Engineer: How does a small helical binder hold a surface where exposed backbone and small nonpolar side chains lie among acidic and basic ones? That is the problem at this site on a bacterial 16S rRNA (guanine(966)-N(2))-methyltransferase.

The target sequence is: MRIVAGVHGGRRIAAPPGDTTRPTSDRVREALFSVLGPLDDHVVLDLFAGSGALGLEALSRGAARAVFVERDRRALGALRANVATLGLPGERACVRAGDARRVAGDAVGRAEAYDLIFVDPPYRLAAALGAALGATLTGLLGPGARVVTESPRRAPMELTVPLTQERRYGDTLIRIHTAA

The starting minibinder is: MHPIFDDPRVRAIYDEARAQIEEALRRGPGGRAEAERVIDAAWERNRGRFDAQTIVYLRWALLKALFRLAKQ

This is the structural model for those sequences.
Amino acid sequence: MRIVAGVHGGRRIAAPPGDTTRPTSDRVREALFSVLGPLDDHVVLDLFAGSGALGLEALSRGAARAVFVERDRRALGALRANVATLGLPGERACVRAGDARRVAGDAVGRAEAYDLIFVDPPYRLAAALGAALGATLTGLLGPGARVVTESPRRAPMELTVPLTQERRYGDTLIRIHTAA
Amino acid sequence: MHPIFDDPRVRAIYDEARAQIEEALRRGPGGRAEAERVIDAAWERNRGRFDAQTIVYLRWALLKALFRLAKQ
Repeated sequence: MRIVAGVHGGRRIAAPPGDTTRPTSDRVREALFSVLGPLDDHVVLDLFAGSGALGLEALSRGAARAVFVERDRRALGALRANVATLGLPGERACVRAGDARRVAGDAVGRAEAYDLIFVDPPYRLAAALGAALGATLTGLLGPGARVVTESPRRAPMELTVPLTQERRYGDTLIRIHTAA
Repeated sequence: MHPIFDDPRVRAIYDEARAQIEEALRRGPGGRAEAERVIDAAWERNRGRFDAQTIVYLRWALLKALFRLAKQ
């Protein structure tokens, strides 16, 4: 896996051990971030961070801060190693260990707001998470914020935030929702 | 300006906190952490005075101000 562009472009990042499902390709990340455009001064939330590929790409492309949420111990190990390899300070790359729903709920309680939220759960969870996260995600949105979901093509994640773009990459569906 | 700033109480809170952030950043290496604490304190003092969306947007606006001021 590689950071595609920005100040860390071309840097290799590790994947969690034992992940044999479907890795998001460097090509899919390139296409997604081309659509997202400039990320300067963005505060980013990566709710199912894994190795951190999405949040780290955002930082590389100019995001001011990324918060990474991950509950799996092996994934957290890879994520923290990747943050260290890229030399990212804690104020720019904040790792929060825990369940995405609990961590997001805590963030709502603190009135945290984000410009860009990635929701890239394990595929078995994707269909259920729209309902489970709906109000919580709404509470985390800054003005004009975008939520990016990744789901199986046949089981899209539905959110109440308006859908503004949809892209299909094989069996993967990427949706971008934009707050008012 | 976001519509929350039509309320002069919100503008006053923002302006005071922004000035404190500027002062904190002028103090050198520890100033970033102090500026973050200014934002947290503004939220804590005011969270009960306005609806949730107003407080979220106020906190967001102060964080964006911090990022822009830190670049100067």

Analyst: Its nonpolar groups need a close fit, and any polar group it covers needs a partner. All structures and outcomes here come from computation, not from measurement. Each candidate carries substitutions in the binder and is compared with the template, the best design so far.

Engineer: Take Lys64Ala. In the binder's third helix, Lys64 forms a salt bridge with target Asp115 and a hydrogen bond to the backbone of target Asp41.

Analyst: Predicted affinity decreases sharply, and no reliable binding arrangement emerges. Alanine can make neither interaction, so the lysine probably anchors the helix to this acidic patch.

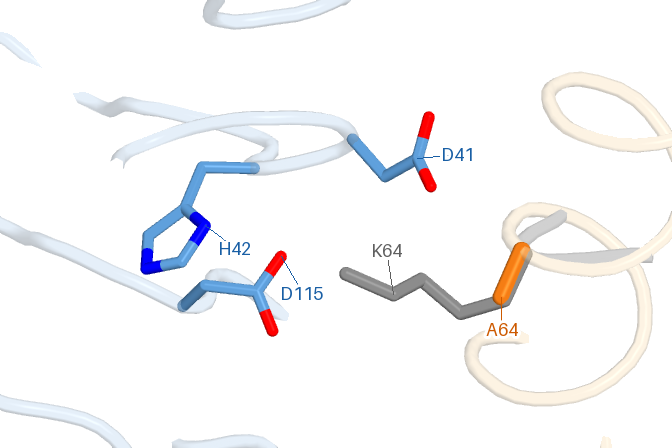
Lys64Ala overlaid on the template's pose near target Asp41, His42 and Asp115, with the old side chain gray, the new one orange and target residues blue. Each close-up shows one of several predicted models, with close polar atoms joined by dashes; only those that persist from model to model count as bonds in the text.

Engineer: What about Phe67Arg? One turn along, Phe67 rests against target Val43 and Ala64.

Analyst: There is a large decrease in predicted affinity, with the binder's placement uncertain. A charged side chain likely suits those nonpolar partners poorly, and target Arg65 nearby may repel it.

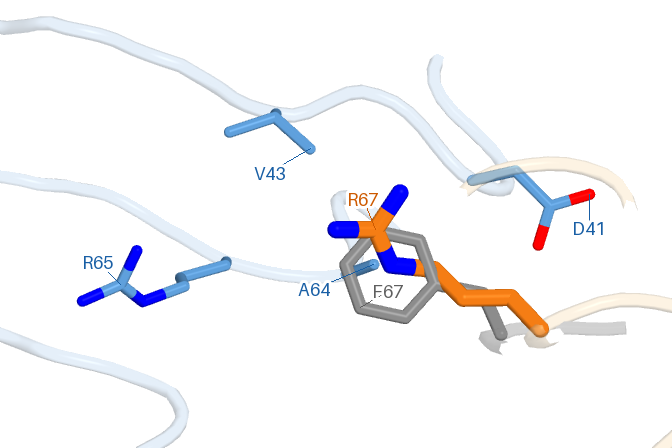
Phe67Arg with target Asp41, Val43, Ala64 and Arg65.

Engineer: And Trp43Asp/Arg68Tyr? Trp43, in the second helix, lies against target Arg110 and Ala111, while Arg68, in the third, only grazes target Asp41.

Analyst: Predicted affinity decreases steeply, leaving no trustworthy pose. Trading a broad ring for a short acid plausibly costs packing, though losing a positive charge near target Asp41 could also matter.

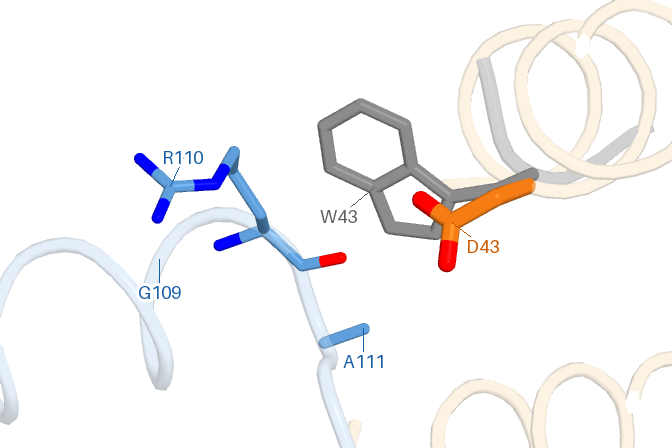
Trp43Asp overlaid on the template's pose beside target Gly109, Arg110 and Ala111.

Engineer: Consider Phe5Glu/Phe67Arg. Phe5, in the binder's opening loop, has no lasting target contact, while Phe67 covers target Val43 and Ala64.

Analyst: This candidate shows a large predicted decrease in affinity and no settled placement. Phe67Arg does that alone, so all we learn about Phe5Glu is that it offers no rescue.

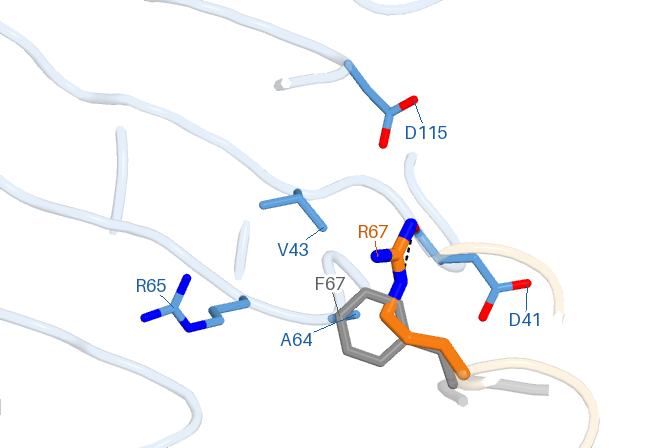
Phe67Arg amid target Asp41, Val43, Ala64, Arg65 and Asp115.

Engineer: How does Trp43Glu/Arg59His fare? Trp43 meets target Arg110 and Ala111, and Arg59, in the third helix, also leans on Ala111.

Analyst: Predicted affinity decreases greatly, and the complex is poorly defined. Both residues covering target Ala111 change together, which may strip that patch of packing, but their shares cannot be separated.

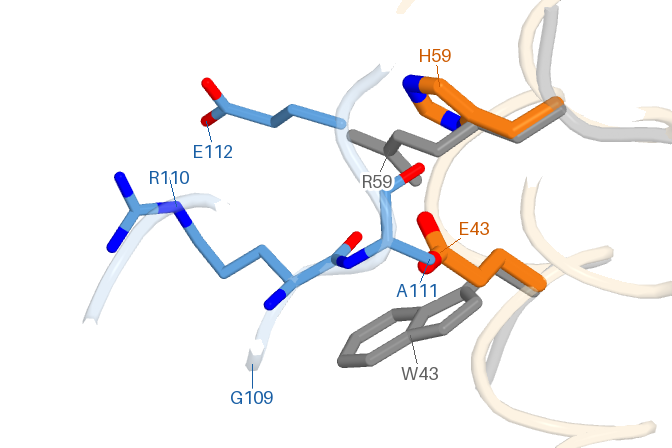
Trp43Glu/Arg59His overlaid on the template's pose near target Gly109, Arg110, Ala111 and Glu112.

Engineer: Then Trp43Tyr/Phe67Arg? The tryptophan sits on target Arg110 and Ala111, the phenylalanine on target Val43 and Ala64.

Analyst: Affinity is predicted to decrease heavily, with no dependable pose. Phe67Arg is enough to account for that, so whether tyrosine can stand in for tryptophan stays open.

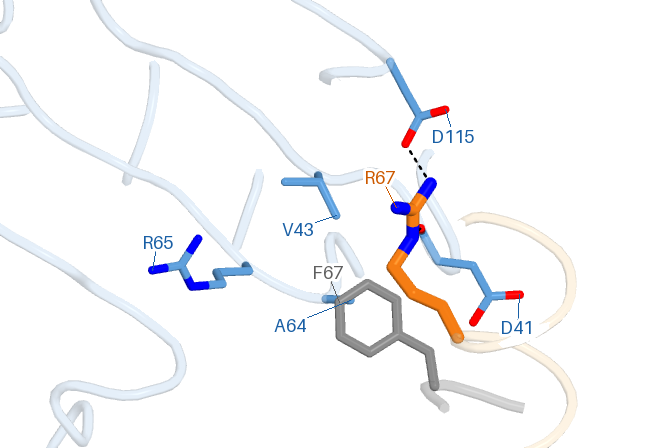
Phe67Arg shown with target Asp41, Val43, Ala64, Arg65 and Asp115.

Engineer: What does Lys71Asn do? Lys71, near the end of the third helix, forms a salt bridge with target Asp41.

Analyst: Predicted affinity decreases, though less drastically. Asn71 keeps no steady hold on the target. Being shorter and neutral, it cannot replace the salt bridge, which appears helpful without being essential to the pose.

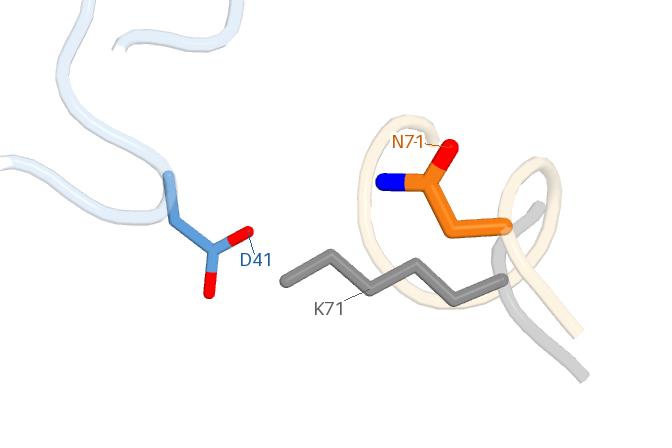
Lys71Asn and target Asp41.

Engineer: And Leu63Glu? Leu63, midway along the third helix, nestles against target Val43.

Analyst: The decrease in predicted affinity is large, and the binder finds no clear position. A carboxylate pressed against valine would probably give up water without gaining a polar partner.

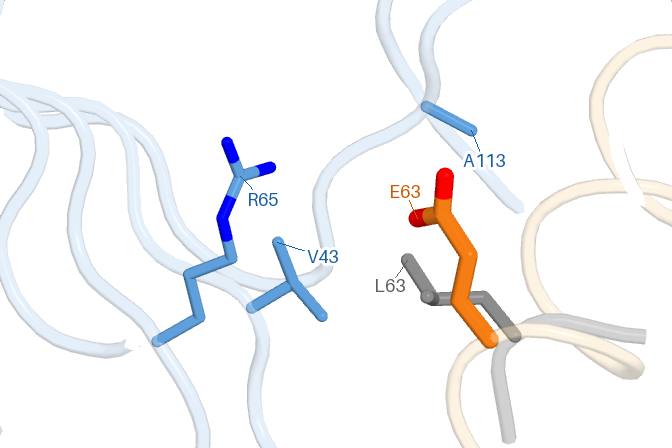
Leu63Glu near target Val43, Arg65 and Ala113.

Engineer: Take Val56Glu/Arg59Gln. Early in the third helix, Val56 touches target Ala111 and Ala113, and Arg59 touches Ala111.

Analyst: Predicted affinity decreases substantially, without a credible pose. Adding an acid and removing a base near target Glu112 and several backbone carbonyls may be electrostatically unfavorable. Either substitution could be responsible.

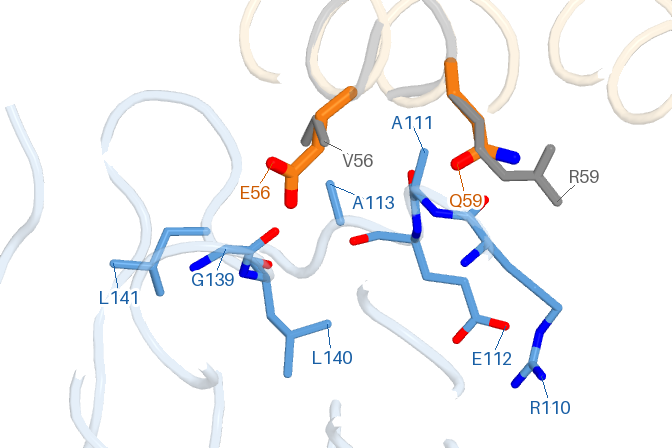
Val56Glu/Arg59Gln overlaid on the template's pose near target Arg110 to Ala113 and Gly139 to Leu141.

Engineer: What of Tyr57Leu/Lys71Arg? Tyr57, in the third helix, lies over Gly142 and Pro143 in a target loop, and Lys71 pairs with target Asp41.

Analyst: Predicted affinity is essentially unchanged, so the starting design remains the template. Leu57 touches only Pro143, Arg71 keeps the salt bridge, and binder Arg59 gains a hydrogen bond to the backbone of target Arg110. Both replacements seem tolerable, although opposing effects could cancel.

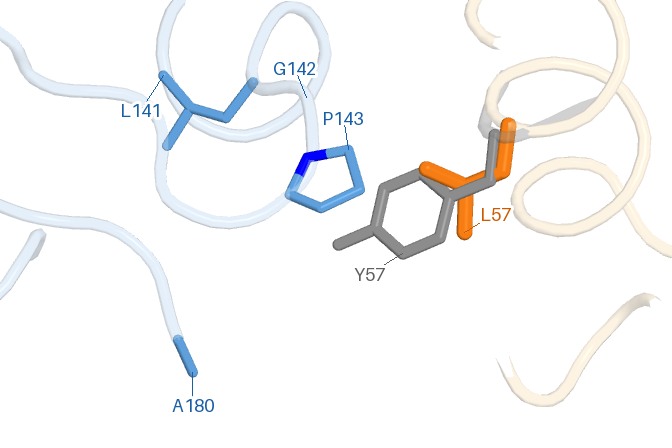
Tyr57Leu beside target Leu141, Gly142, Pro143 and Ala180.

Engineer: And Trp43Phe/Phe67His? Trp43 covers target Arg110 and Ala111, and Phe67 covers target Val43 and Ala64.

Analyst: A steep decrease in affinity is predicted, with the pose unresolved. Both positions stay aromatic, so a ring alone seems insufficient at one or both. Phenylalanine is smaller than tryptophan, and histidine is more polar than phenylalanine.

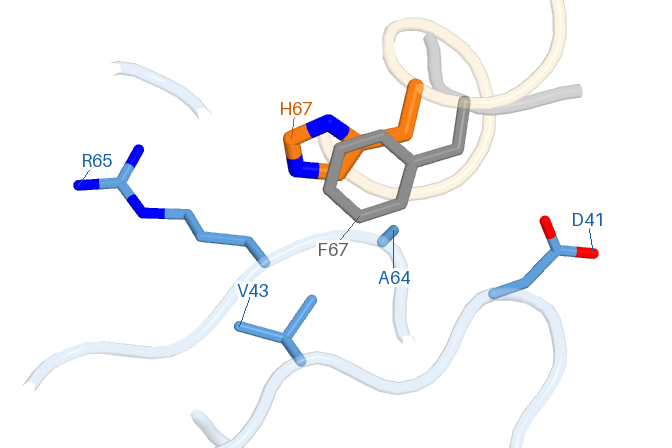
Phe67His with target Asp41, Val43, Ala64 and Arg65.

Engineer: Consider Glu36Lys/Arg47Leu, both in the second helix. Glu36 makes a salt bridge with target Arg65, and Arg47 just brushes target Gly109.

Analyst: Predicted affinity decreases sharply, and no convincing complex forms. Charge reversal is a likely cause, since binder Arg32 already sits near target Arg65 and lysine adds another positive charge. Arg47Leu may contribute too.

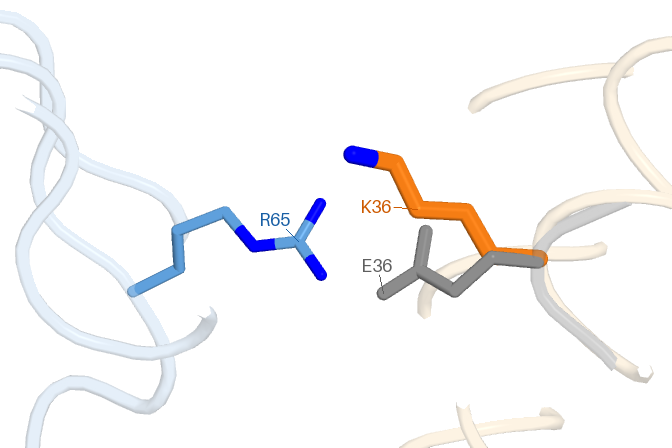
Glu36Lys overlaid on the template's pose opposite target Arg65.

Engineer: How about Leu63Ala, at the leucine that contacts target Val43?

Analyst: That brings a large decrease in predicted affinity and an uncertain pose. No charge is introduced, so together with Leu63Glu it suggests a need for nonpolar bulk, whether for the interface or for the binder's own fold.

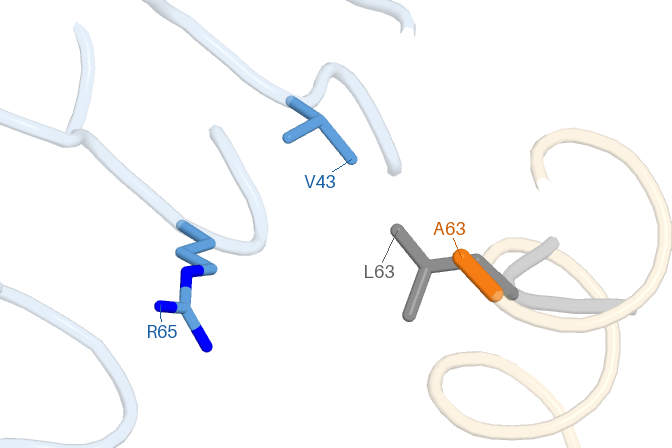
Leu63Ala near target Val43 and Arg65.

Engineer: And His2Gln/Glu36Arg? His2, in the opening loop, rests on target Pro143, while Glu36 pairs with target Arg65.

Analyst: Predicted affinity decreases greatly, with no reliable placement. As with lysine at binder position 36, repulsion probably replaces attraction, although neither reversal appears alone and losing the histidine may also count.

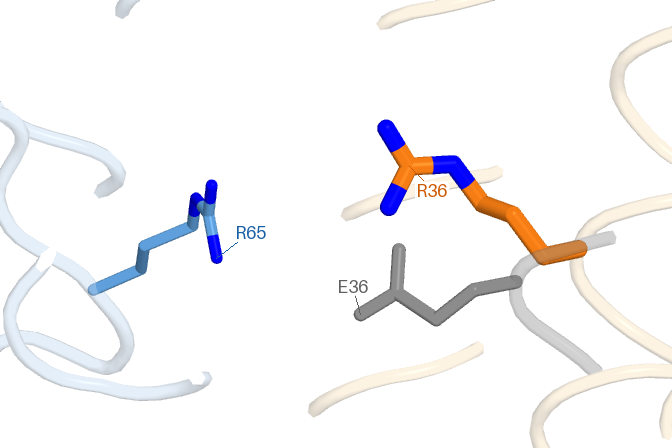
Glu36Arg and target Arg65.

Engineer: What happens with Ile39Val/Tyr57Ile? Ile39, in the second helix, makes no consistent target contact, and Tyr57 spans target Gly142 and Pro143.

Analyst: Predicted affinity increases, and this candidate becomes the template. Val39 stays off the target, while Ile57 touches Pro143. Binder Arg47 and Arg59 gain hydrogen bonds to the backbone of target Gly109 and Arg110, respectively. Arg59 loses its packing on target Ala111, as does binder Trp60 on target Gly142. The smaller side chains may let the helices settle differently, but neither substitution can be credited alone.

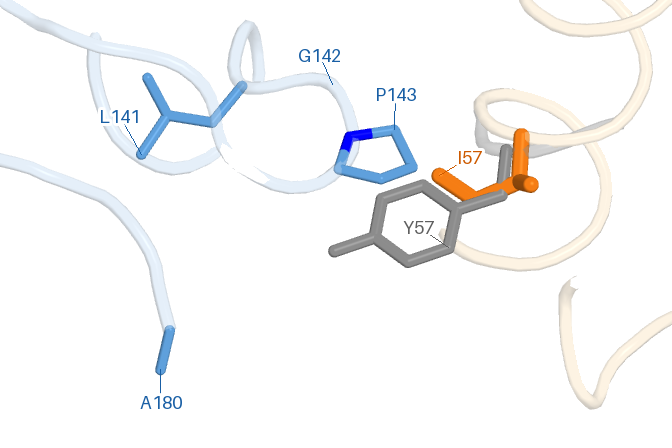
Tyr57Ile beside target Leu141, Gly142, Pro143 and Ala180.

Engineer: On that template, what about Trp43Met/Ile55Tyr? Trp43 lies against target Arg110 and Ala111, and Ile55, in the third helix, scarcely reaches Ala111.

Analyst: Here predicted affinity decreases. Met43 has no stable target contact, Tyr55 packs against target Ala111, and binder Trp60 regains target Gly142. The backbone hydrogen bonds from binder Arg47 and Arg59 disappear. The added packing apparently cannot offset losing those bonds and the tryptophan.

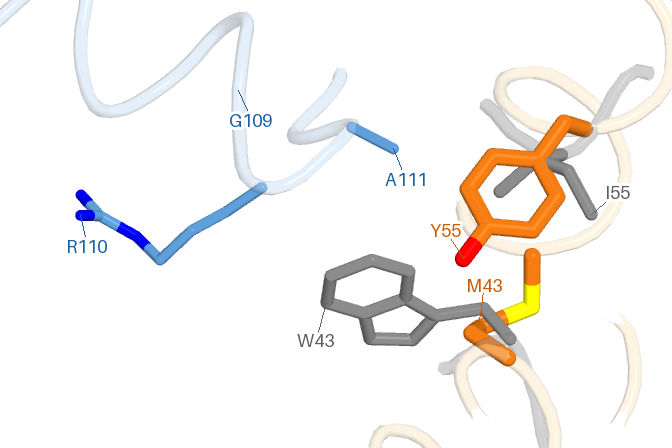
Trp43Met/Ile55Tyr near target Gly109, Arg110 and Ala111.

Engineer: And Arg47Asp/Ile57Met? Arg47 now hydrogen-bonds to the backbone of target Gly109, and Ile57 sits on target Pro143.

Analyst: Predicted affinity decreases by a wide margin, and the pose becomes doubtful. Aspartate cannot donate a hydrogen bond to a backbone carbonyl and may be repelled by it. Flexible methionine might also fit the proline less well.

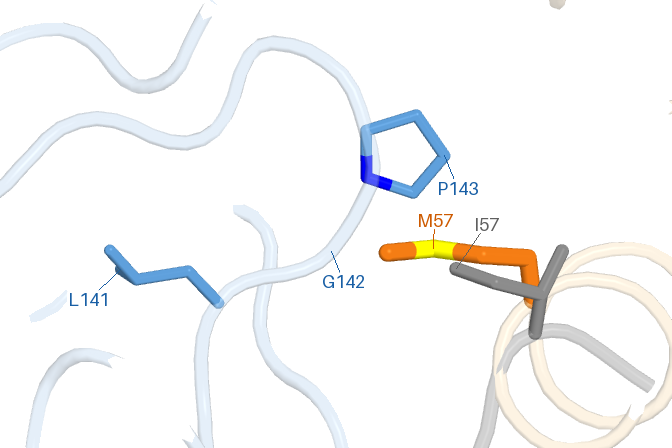
Ile57Met with target Leu141, Gly142 and Pro143.

Engineer: What about Val56Lys? The valine packs against target Ala111 and Ala113.

Analyst: Predicted affinity increases greatly, making this the template. Lys56 keeps the Ala113 contact and forms hydrogen bonds to the backbone of target Gly139 and Leu141. They lie where a target helix ends, and exposed carbonyls there would welcome a positive charge. Lysine probably supplies both packing and reach, a reading that also fits the decrease predicted for the Val56Glu candidate.

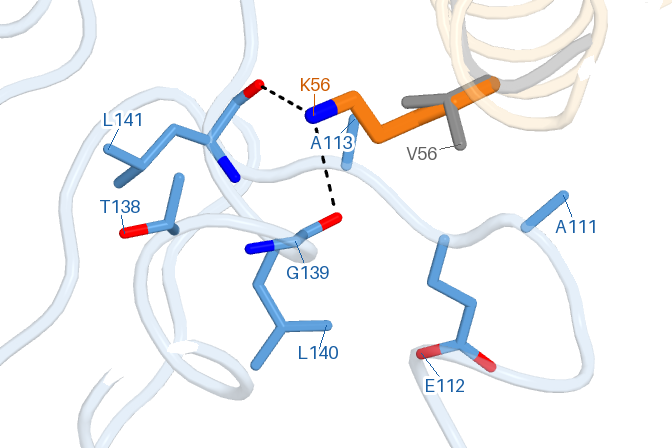
Val56Lys among target Ala111 to Ala113 and Thr138 to Leu141.

Engineer: Which design is best overall?

Analyst: The one carrying Ile39Val/Val56Lys/Tyr57Ile. Its predicted affinity is far above the starting design's, and its interface is modelled with confidence.

Its sequence is: MHPIFDDPRVRAIYDEARAQIEEALRRGPGGRAEAERVVDAAWERNRGRFDAQTIKILRWALLKALFRLAKQ

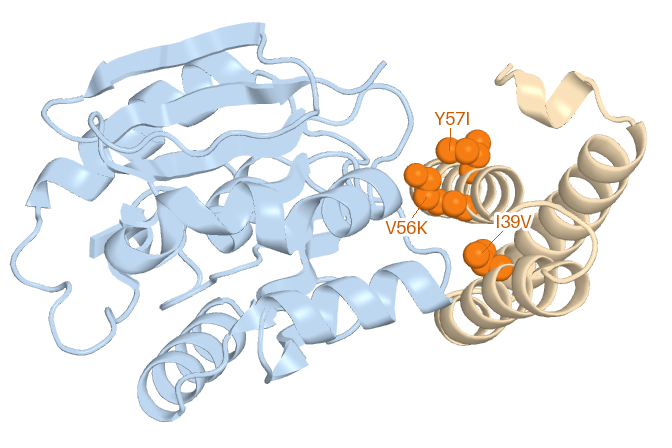
The final complex, with the target pale blue, the binder pale orange and side chains that differ from the start as orange spheres.

Engineer: So what does this target want from a binder?

Analyst: The predictions favor a nonpolar center bordered by well-placed charges. Binder Phe67 covers target Val43 and Ala64, and binder Trp60 lies on target Ala113 and Pro143 while hydrogen-bonding to Asp115, though no candidate varies it. Position 63 favors leucine's bulk, even though its Val43 contact is not among those of the final model. With less certainty, position 43 favors tryptophan against target Arg110 and Ala111, and position 57 accepts isoleucine against target Pro143.

Long basic side chains suit the target's acids and backbone. Binder Lys56 reaches target Gly139 and Leu141, Lys64 engages target Asp115 and Asp41, and Arg68 and Lys71 also pair with Asp41. Binder Arg47 and Arg59 meet the backbone of target Gly109 and Arg110. Opposite target Arg65, however, the predictions favor an acid, binder Glu36.

They argue against glutamate or alanine at binder position 63, arginine at 67, and short neutral residues at 64 or 71. On the weaker evidence of paired substitutions, they also discourage shrinking Trp43, placing acids at 47 or 56, or putting a positive charge at 36.